# Replacements in a minibinder against a *Thermofilum pendens* phosphoesterase

The target is the calcineurin-like phosphoesterase domain-containing protein from *Thermofilum pendens*.

Target sequence: MLVHPAGRAPGGCLVVSDTHCPSGGECPQLVSAFRLTKHLGLECLIVLGDMFEDLHRRVRPGDLRRYFLRAVNGVELPEMLYYTASLSSHDPIFDEPLELRLNGAGLLVVPGVLQLRVEGHLLCALHGDAVVRSGVLAYAVNRVAAAAGRPLLLEEVAKRRYCSPEAWLLAGHTHIPGLDAVRRLGNPGSWKLYWGFGMRYWRHPAFGAILVDRSGVRLLCPRRCGTKSGRS

Starting minibinder: MTERERRDLLRFLRRHRDDRDVFDAAYRYARRRGLDLSDVRLVMGYFELSAGDDDTVELIDDRGRRRRLTVEDFRREFR

Predicted structure:
């Protein structure tokens, strides 16, 4: 899995993950993430993979642009959008980073790891399915590890494989929100609205978001971040 | 979305806040009524629903400190 350097973001960023939008239609959870980005006065949004539920096929840049514009349904976009495509069956397939324009905003889509500087913080952003591909298994591994006192285990492994030590590793995939300031690991949890198979409710969406700005790297959760683990 | 529509949505969310699938129900409710789910009020509404009895959210900073903020203080701090 390749690391794609992208220089500096235009300002502070909101980081969300796993929105699992329907292809070809409006995505209320993604629209809400963009509105939250603007409400917070942030210049960019980063989506840590699994933005779409069922788009795992080779796409042309124009097709991806069209799917995105339908998903956001005319919401005001921040200056820059970043999207780290997963290796999973959900995200589109492409070989090289794609740079697109979306109604005056920039969009950068990378097939792997995004290396990005945000307000002086070095970010190493990815979906997180390169260590344990199955989302169910990844969730189980991290739950067991957290119970044994080692939260964000798969994130730590991913950082060691793909990131420099000084970077913040930001990943999704497990749907378990968490932030560890010592190891510089973060996971915003899931923004998935799911209506399908009986597994949809076992991983309740956290609707967490990581804020990266002049004040630092912070995790925001509507209820509690990781209530079952009793962490920090 | 109108103020009345927002209040009706929040009332629905509060009535169902302990339901396992409240967010899916909120999405279906809003879609059935033609409400704009992209509205910042909807996002802030789910924060209010999720903040429990004291209307708060949790913030974890990069020094490992956990803070609880009211939804109002959160909006003020990040305006």
């Amino acid at each position: 899995m390749l690391v794609h350097p992208a220089g500096r973001a235009p300002g502070g960023c909101l980081v969300v993950s796993d929105t699992h939008c329907p292809s070809g239609g409006e995505c209320p959870q993604l629209v809400s993430a963009f509105r939250l980005t603007k409400h917070l006065g942030l210049e960019c949004l980063i989506v840590l993979g699994d933005m779409f539920e069922d788009l795992h096929r080779r796409v042309r840049p124009g097709d991806l642009r069209r799917y995105f514009l339908r998903a956001v349904n005319g919401v005001e976009l921040p200056e820059m959008l970043y999207y780290t495509a997963s290796l999973s069956s959900h995200d589109p397939i492409f070989d090289e980073p794609l740079e697109l324009r979306l109604n005056g905003a920039g969009l950068l889509v990378v097939p792997g790891v995004l290396q990005l500087r945000v307000e002086g913080h070095l970010l190493c952003a990815l979906h997180g399915d390169a260590v344990v591909r199955s989302g169910v298994l990844a969730y189980a591994v991290n739950r067991v590890a957290a119970a044994a006192g080692r939260p964000l285990l798969l994130e730590e492994v991913a950082k060691r494989r793909y990131c420099s030590p000084e970077a913040w590793l930001l990943a999704g995939h497990t749907h378990i929100p968490g932030l560890d300031a010592v190891r510089r690991l973060g996971n915003p949890g899931s923004w998935k609205l799911y209506w399908g198979f009986g597994m949809r409710y076992w991983r309740h969406p956290a609707f967490g978001a990581i804020l990266v700005d002049r004040s630092g790297v912070r995790l925001l959760c509507p209820r509690r971040c990781g209530t079952k683990s009793g962490r920090s | 979305m109108t103020e009345r529509e927002r209040r009706d949505l929040l009332r629905f969310l509060r009535r169902h806040r302990d339901d396992r699938d409240v967010f899916d129900a909120a999405y279906r409710y809003a879609r059935r009524r033609g409400l704009d789910l992209s509205d910042v009020r909807l996002v802030m509404g789910y924060f209010e629903l999720s903040a429990g009895d004291d209307d708060t959210v949790e913030l974890i900073d990069d020094r490992g400190r956990r803070r609880r903020l009211t939804v109002e203080d959160f909006r003020r701090e990040f305006r």

All structures and binding outcomes here are computed predictions, not laboratory measurements.

## Step 1: L59Y

Q: What happens when Leu59, in the binder's first strand, becomes tyrosine?

A: L59Y comes out behind the starting design in the prediction. Leucine rests against target Arg218 and Leu220, whereas the tyrosine variant cannot be placed reliably. The larger, more polar ring may fit poorly here. The starting sequence remains the working design.

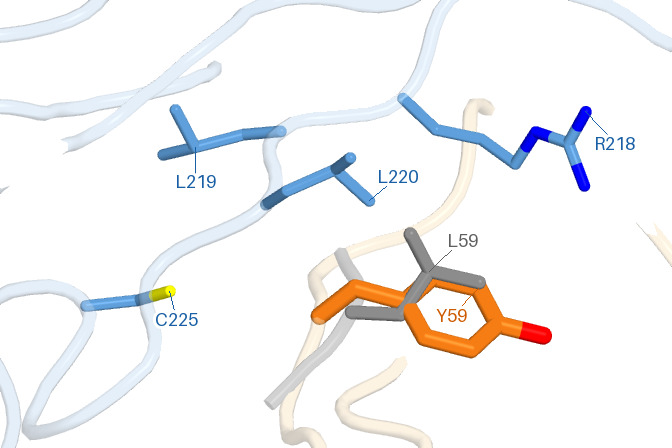
L59Y with target Arg218, Leu219, Leu220 and Cys225, showing the old side chain in gray, the new in orange and the target in blue. These views use one predicted model apiece and draw its polar contacts as dashes; only those that persist from model to model count as bonds in the text.

## Step 2: D21Q and V40L

Q: How does the binder fare with glutamine at loop position 21 and leucine at position 40 in helix 3?

A: D21Q with V40L is about level in silico and is not kept. Neither original residue touches the target consistently. Gln21 now grazes target Arg200, Leu40 finds no lasting partner, and binder Tyr46 loses contact with target Pro222.

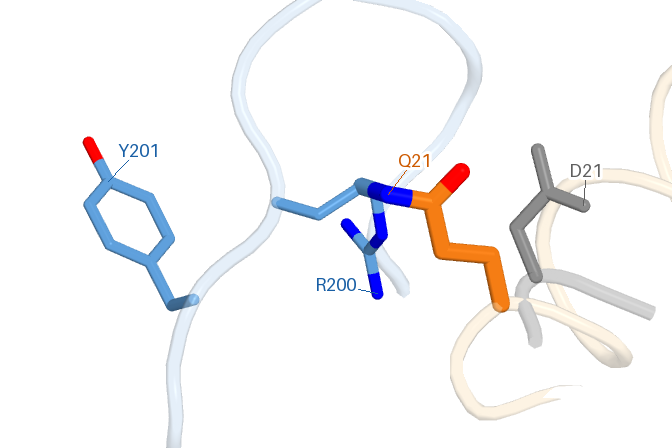
D21Q with target Arg200 and Tyr201.

## Step 3: A51G

Q: What follows from removing the methyl group of Ala51, in a binder loop?

A: A51G is a far better predicted binder and becomes the working design. Neither residue holds a contact with the target, but the pose shifts. Binder Arg20 gains a salt bridge to target Glu26, binder Phe23 meets target Arg35, and binder Arg41 hydrogen-bonds to the backbone of target His39. Binder Tyr46 leaves target Pro222. Glycine allows backbone angles that alanine disfavors, which may let the binder settle differently.

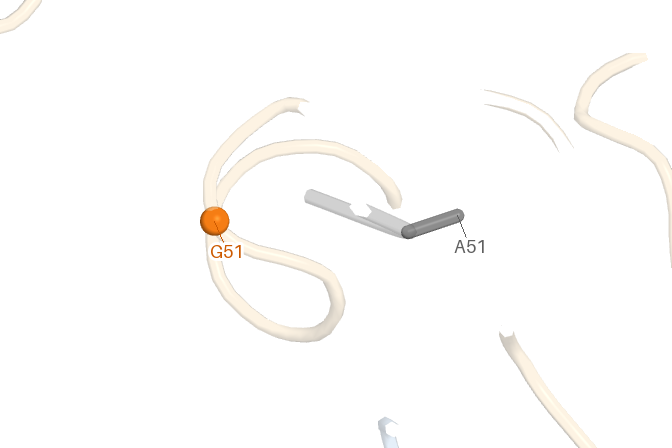
A51G, with the old binder overlaid on the new pose and no target residue near enough to draw.

## Step 4: R41H and F78Q

Q: What is the effect of histidine at binder position 41, in helix 3, plus glutamine at 78, in helix 4?

A: R41H with F78Q underperforms heavily in silico. The pose moves, and binder residue 41 trades its hydrogen bond to target His39 for contacts with target Gln29, Ser32, Trp191 and Phe207. Binder Phe78 had nestled among target Leu40, Leu211 and Leu220; glutamine instead hydrogen-bonds to target Arg218. The salt bridge to target Glu26 also goes. Lost hydrophobic packing is a plausible cause, though either replacement could be responsible.

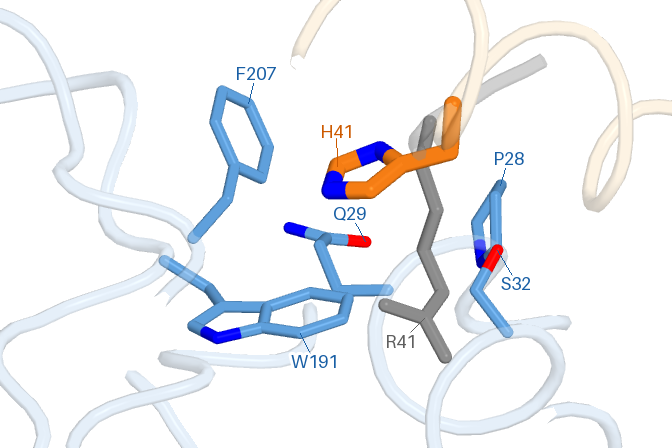
R41H with target Pro28, Gln29, Ser32, Trp191 and Phe207.

## Step 5: F23Y and D62A

Q: Suppose binder Phe23 in helix 2 gains a hydroxyl while loop residue Asp62 becomes alanine. What results?

A: F23Y with D62A comes out ahead in the prediction, and both join the working design. Tyr23 lies against target Arg35 and His39, as phenylalanine did. Asp62 had touched target Trp168 and hydrogen-bonded to the backbone of target Val217; alanine only brushes Val217 and its surroundings. Binder Asp53 also loses a salt bridge to target Arg223, and binder Asp61 eases away from target Arg218. These losses do not explain the gain, and neither replacement can be credited alone.

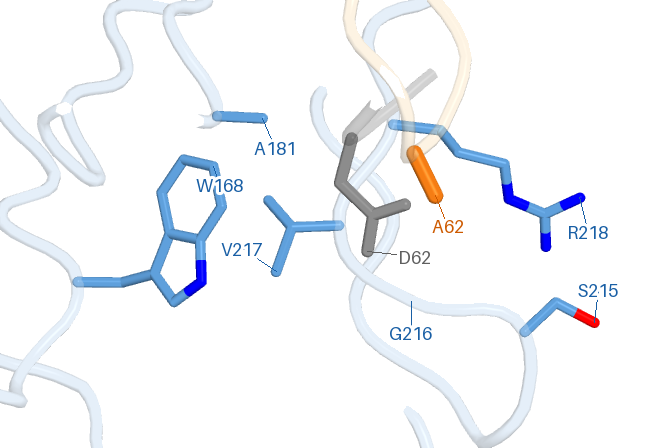
D62A with target Trp168, Ala181 and Ser215 through Arg218.

## Step 6: G45A and L59Y

Q: How does Tyr59 do alongside alanine at position 45 in the binder's third helix?

A: G45A with L59Y is expected to be a much weaker binder than the working design. Gly45 had skimmed target Leu36 and His39, while Leu59 lay on target Arg218 and Leu220. No dependable pose emerges now. L59Y alone also left the pose uncertain, so alanine's share is unknown.

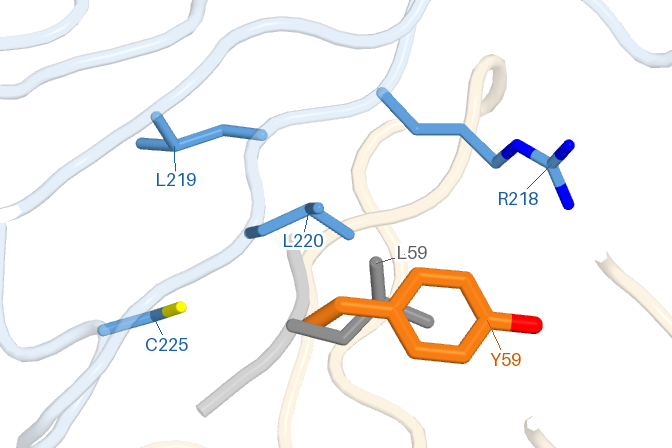
L59Y with target Arg218, Leu219, Leu220 and Cys225.

## Step 7: D61Q

Q: What if Asp61 in the binder's first strand becomes a longer, neutral glutamine?

A: The prediction puts D61Q far behind. Aspartate lightly touches target Leu179, Val217 and Arg218, and glutamine still grazes Leu179 and Arg218. Losing a negative charge near that arginine may matter, but the contacts hardly account for so large a drop.

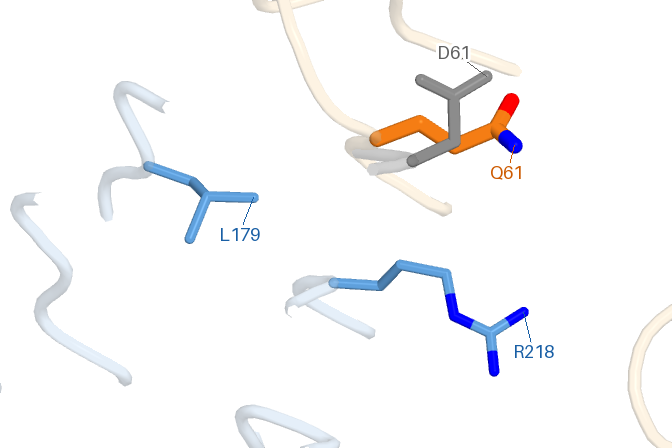
D61Q with target Leu179 and Arg218.

## Step 8: L59Y and F78L

Q: What comes of pairing binder Tyr59 with leucine in place of Phe78?

A: L59Y with F78L gives a much poorer predicted binder, with no trustworthy placement. Both original side chains met target Arg218 and Leu220, and Phe78 also reached target Leu40 and Leu211. The pair probably disturbs one shared patch, although the effect of F78L is not isolated.

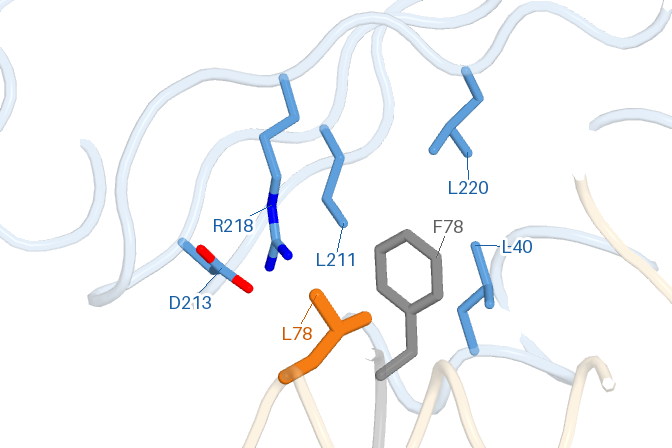
F78L with target Leu40, Leu211, Asp213, Arg218 and Leu220.

## Step 9: G45W

Q: How does tryptophan compare with Gly45 in the binder's third helix?

A: G45W underperforms by a wide margin in silico. Glycine sits just within reach of target Leu36 and His39; with tryptophan, the binding arrangement is uncertain. The helix may pass too close to the target to leave room for an indole ring.

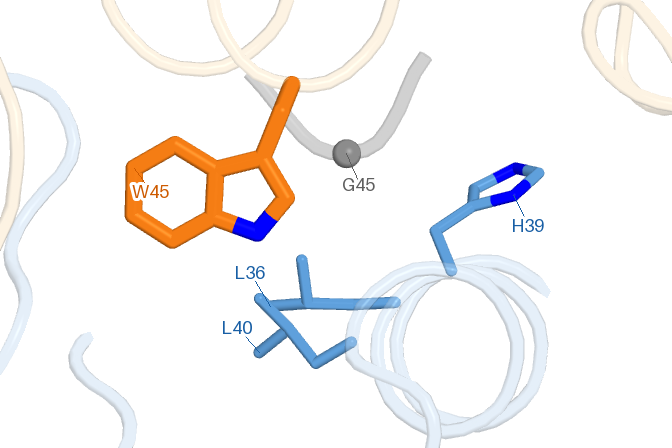
G45W, overlaid on the earlier pose, with target Leu36, His39 and Leu40.

## Step 10: R63M

Q: What does exchanging binder loop residue Arg63 for methionine do?

A: R63M leaves predicted binding essentially unchanged, and the working design keeps arginine. Neither side chain engages the target persistently, which may be why the charge makes little difference.

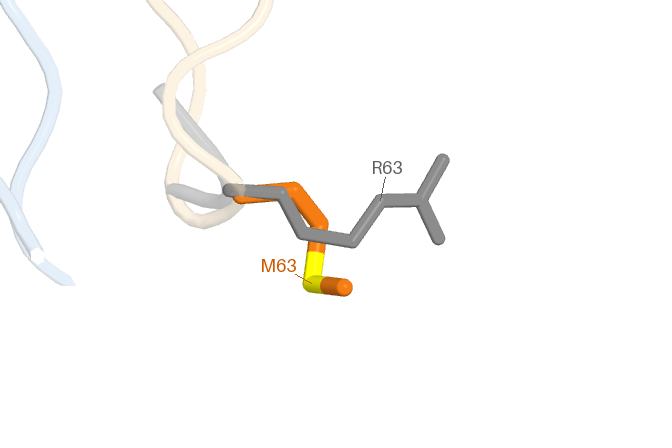
R63M, with no target residue close enough to show.

## Step 11: L42N and D61Y

Q: How does the binder respond to asparagine at 42 in helix 3 and tyrosine at 61 in strand 1?

A: Much weaker binding is expected from L42N with D61Y. Leu42 had only brushed target His39, and Asp61 target Leu179, Val217 and Arg218, yet the variant has no reliable pose. Asparagine might destabilize the helix, or losing aspartate might hurt as in step 7; the two cannot be separated.

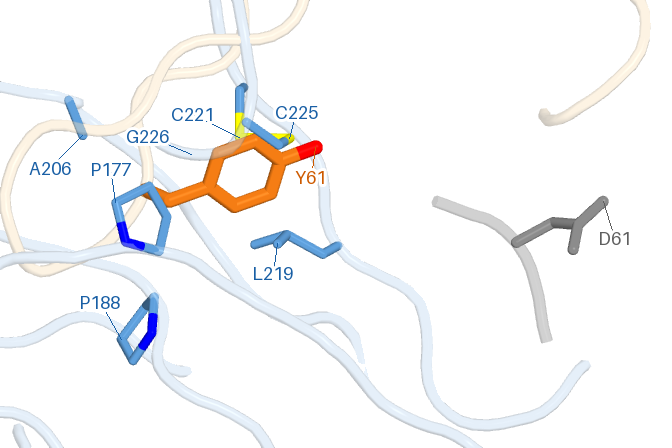
D61Y, overlaid on the earlier pose, with target residues including Pro177, Leu219, Cys221 and Cys225.

## Step 12: E48Y and E58Y

Q: What happens when binder Glu48 in helix 3 and Glu58 in strand 1 both become tyrosine?

A: E48Y with E58Y falls far behind in the prediction. Tyr48 retains a hydrogen bond to target Ser32 but exchanges target Arg35 for Trp191. Tyr58 keeps the backbone pairing with target Cys221, loses the hydrogen bond to target Cys225, and leans on target Arg223 instead of Arg224. Binder Tyr23 and Phe78 lose target His39 and Arg218, respectively. Acidic side chains may suit these arginine-bearing surfaces better.

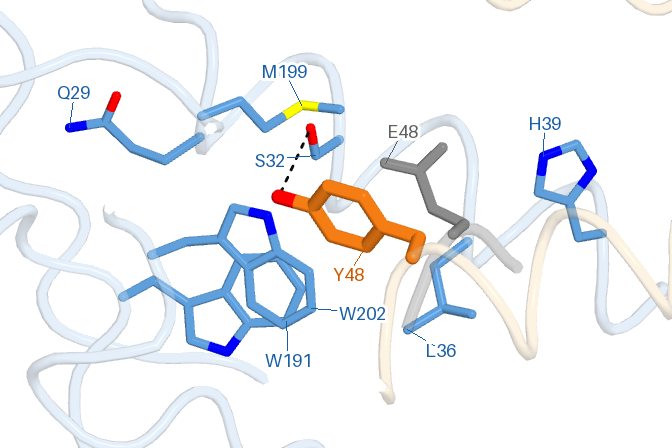
E48Y with target residues including Ser32, Leu36, His39 and Trp191.

## Step 13: F78A

Q: What is the result of trimming Phe78 in the binder's fourth helix to alanine?

A: F78A is a far poorer predicted binder. The ring spans target Leu40, Leu211, Arg218 and Leu220, whereas alanine scarcely reaches Leu40. Binder Arg41 also loses its hydrogen bond to target His39. This single replacement suggests that the leucine patch needs a large hydrophobic partner, consistent with steps 4 and 8.

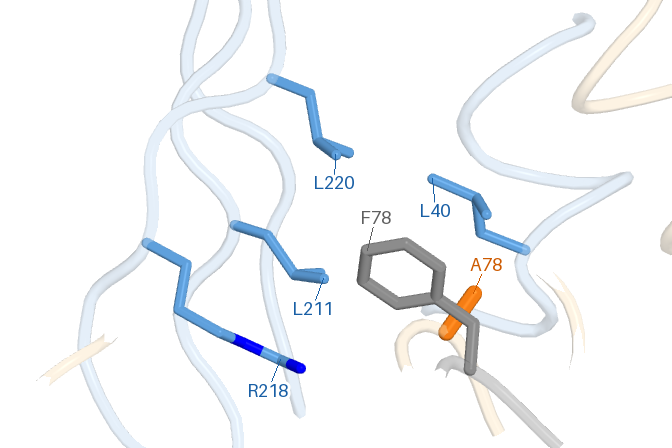
F78A with target Leu40, Leu211, Arg218 and Leu220.

## Step 14: E48D

Q: What if binder Glu48, in helix 3, keeps its charge but is shortened by one carbon?

A: In silico, E48D greatly underperforms. Glutamate hydrogen-bonds to target Ser32 and lies against target Arg35, while the aspartate variant cannot be positioned with confidence. Charge alone appears insufficient: aspartate has less reach and is also less favorable in a helix.

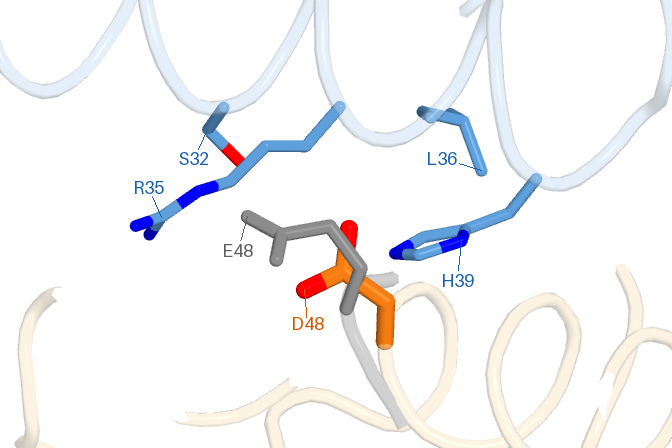
E48D, overlaid on the earlier pose, with target Ser32, Arg35, Leu36 and His39.

## Step 15: D54L

Q: How does leucine fare in place of Asp54, in a binder loop?

A: D54L outperforms the working design in silico and is kept. Aspartate had no lasting target contact, whereas leucine settles against target Pro222 and Arg223. Binder Val57 also gains contact with that proline, and binder Arg68 hydrogen-bonds to the backbone of target Arg223. A nonpolar side chain probably helps seat the loop on the proline ring and the arginine's aliphatic stem.

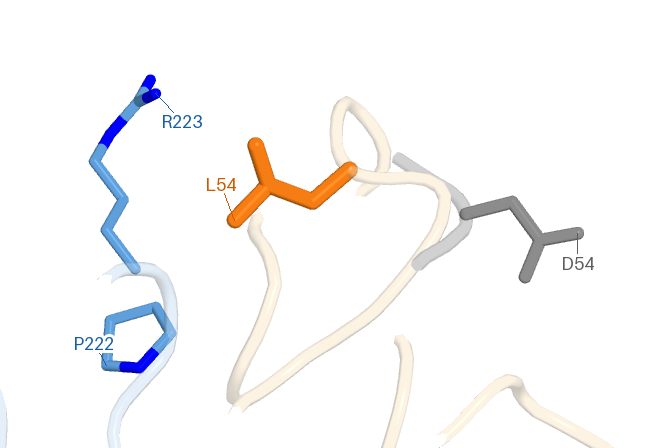
D54L with target Pro222 and Arg223, the old binder overlaid on the new pose.

## The resulting design

The best design overall carries F23Y, A51G, D54L and D62A. It comes out far ahead of the start in the prediction, with a confidently modelled interface.

Final sequence: MTERERRDLLRFLRRHRDDRDVYDAAYRYARRRGLDLSDVRLVMGYFELSGGDLDTVELIDARGRRRRLTVEDFRREFR

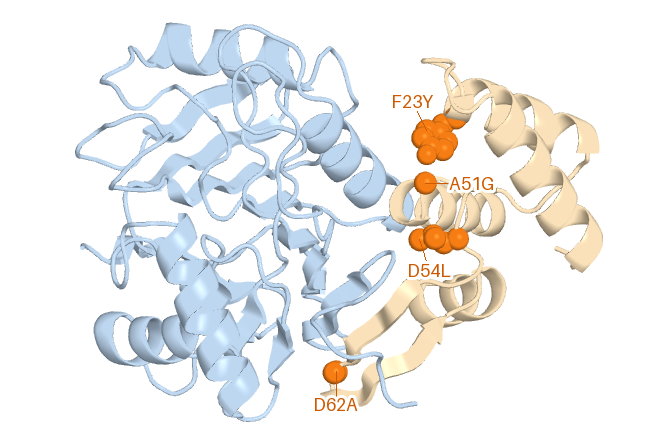
The whole final complex, with the target pale blue, the binder pale orange and the side chains that differ from the start as orange spheres.

## What this target wants from a binder

The predictions favor hydrophobic cover for target Leu40, Leu211 and Leu220, shared among binder Phe78, Phe74 and Leu59. Beside this patch, binder Glu58 and Ile60 pair their backbones with target Cys221 and Leu219, and binder Glu77 forms a salt bridge with target Arg218. A nonpolar residue at binder position 54 extends the interface over target Pro222.

Along the target helix bearing Ser32, Arg35 and His39, the favored design offers glutamate at 48, an aromatic ring at 23 and arginine at 41, while binder Arg20 pairs with target Glu26. Glycine is favored at binder position 51, apparently for the conformation it permits.

In the binder, the predictions argue against tyrosine at 59, a bulky residue at 45, shortening Glu48, shrinking Phe78 and giving up Asp61. Positions 45 and 61 show that even a residue with only faint contacts can matter greatly to predicted binding.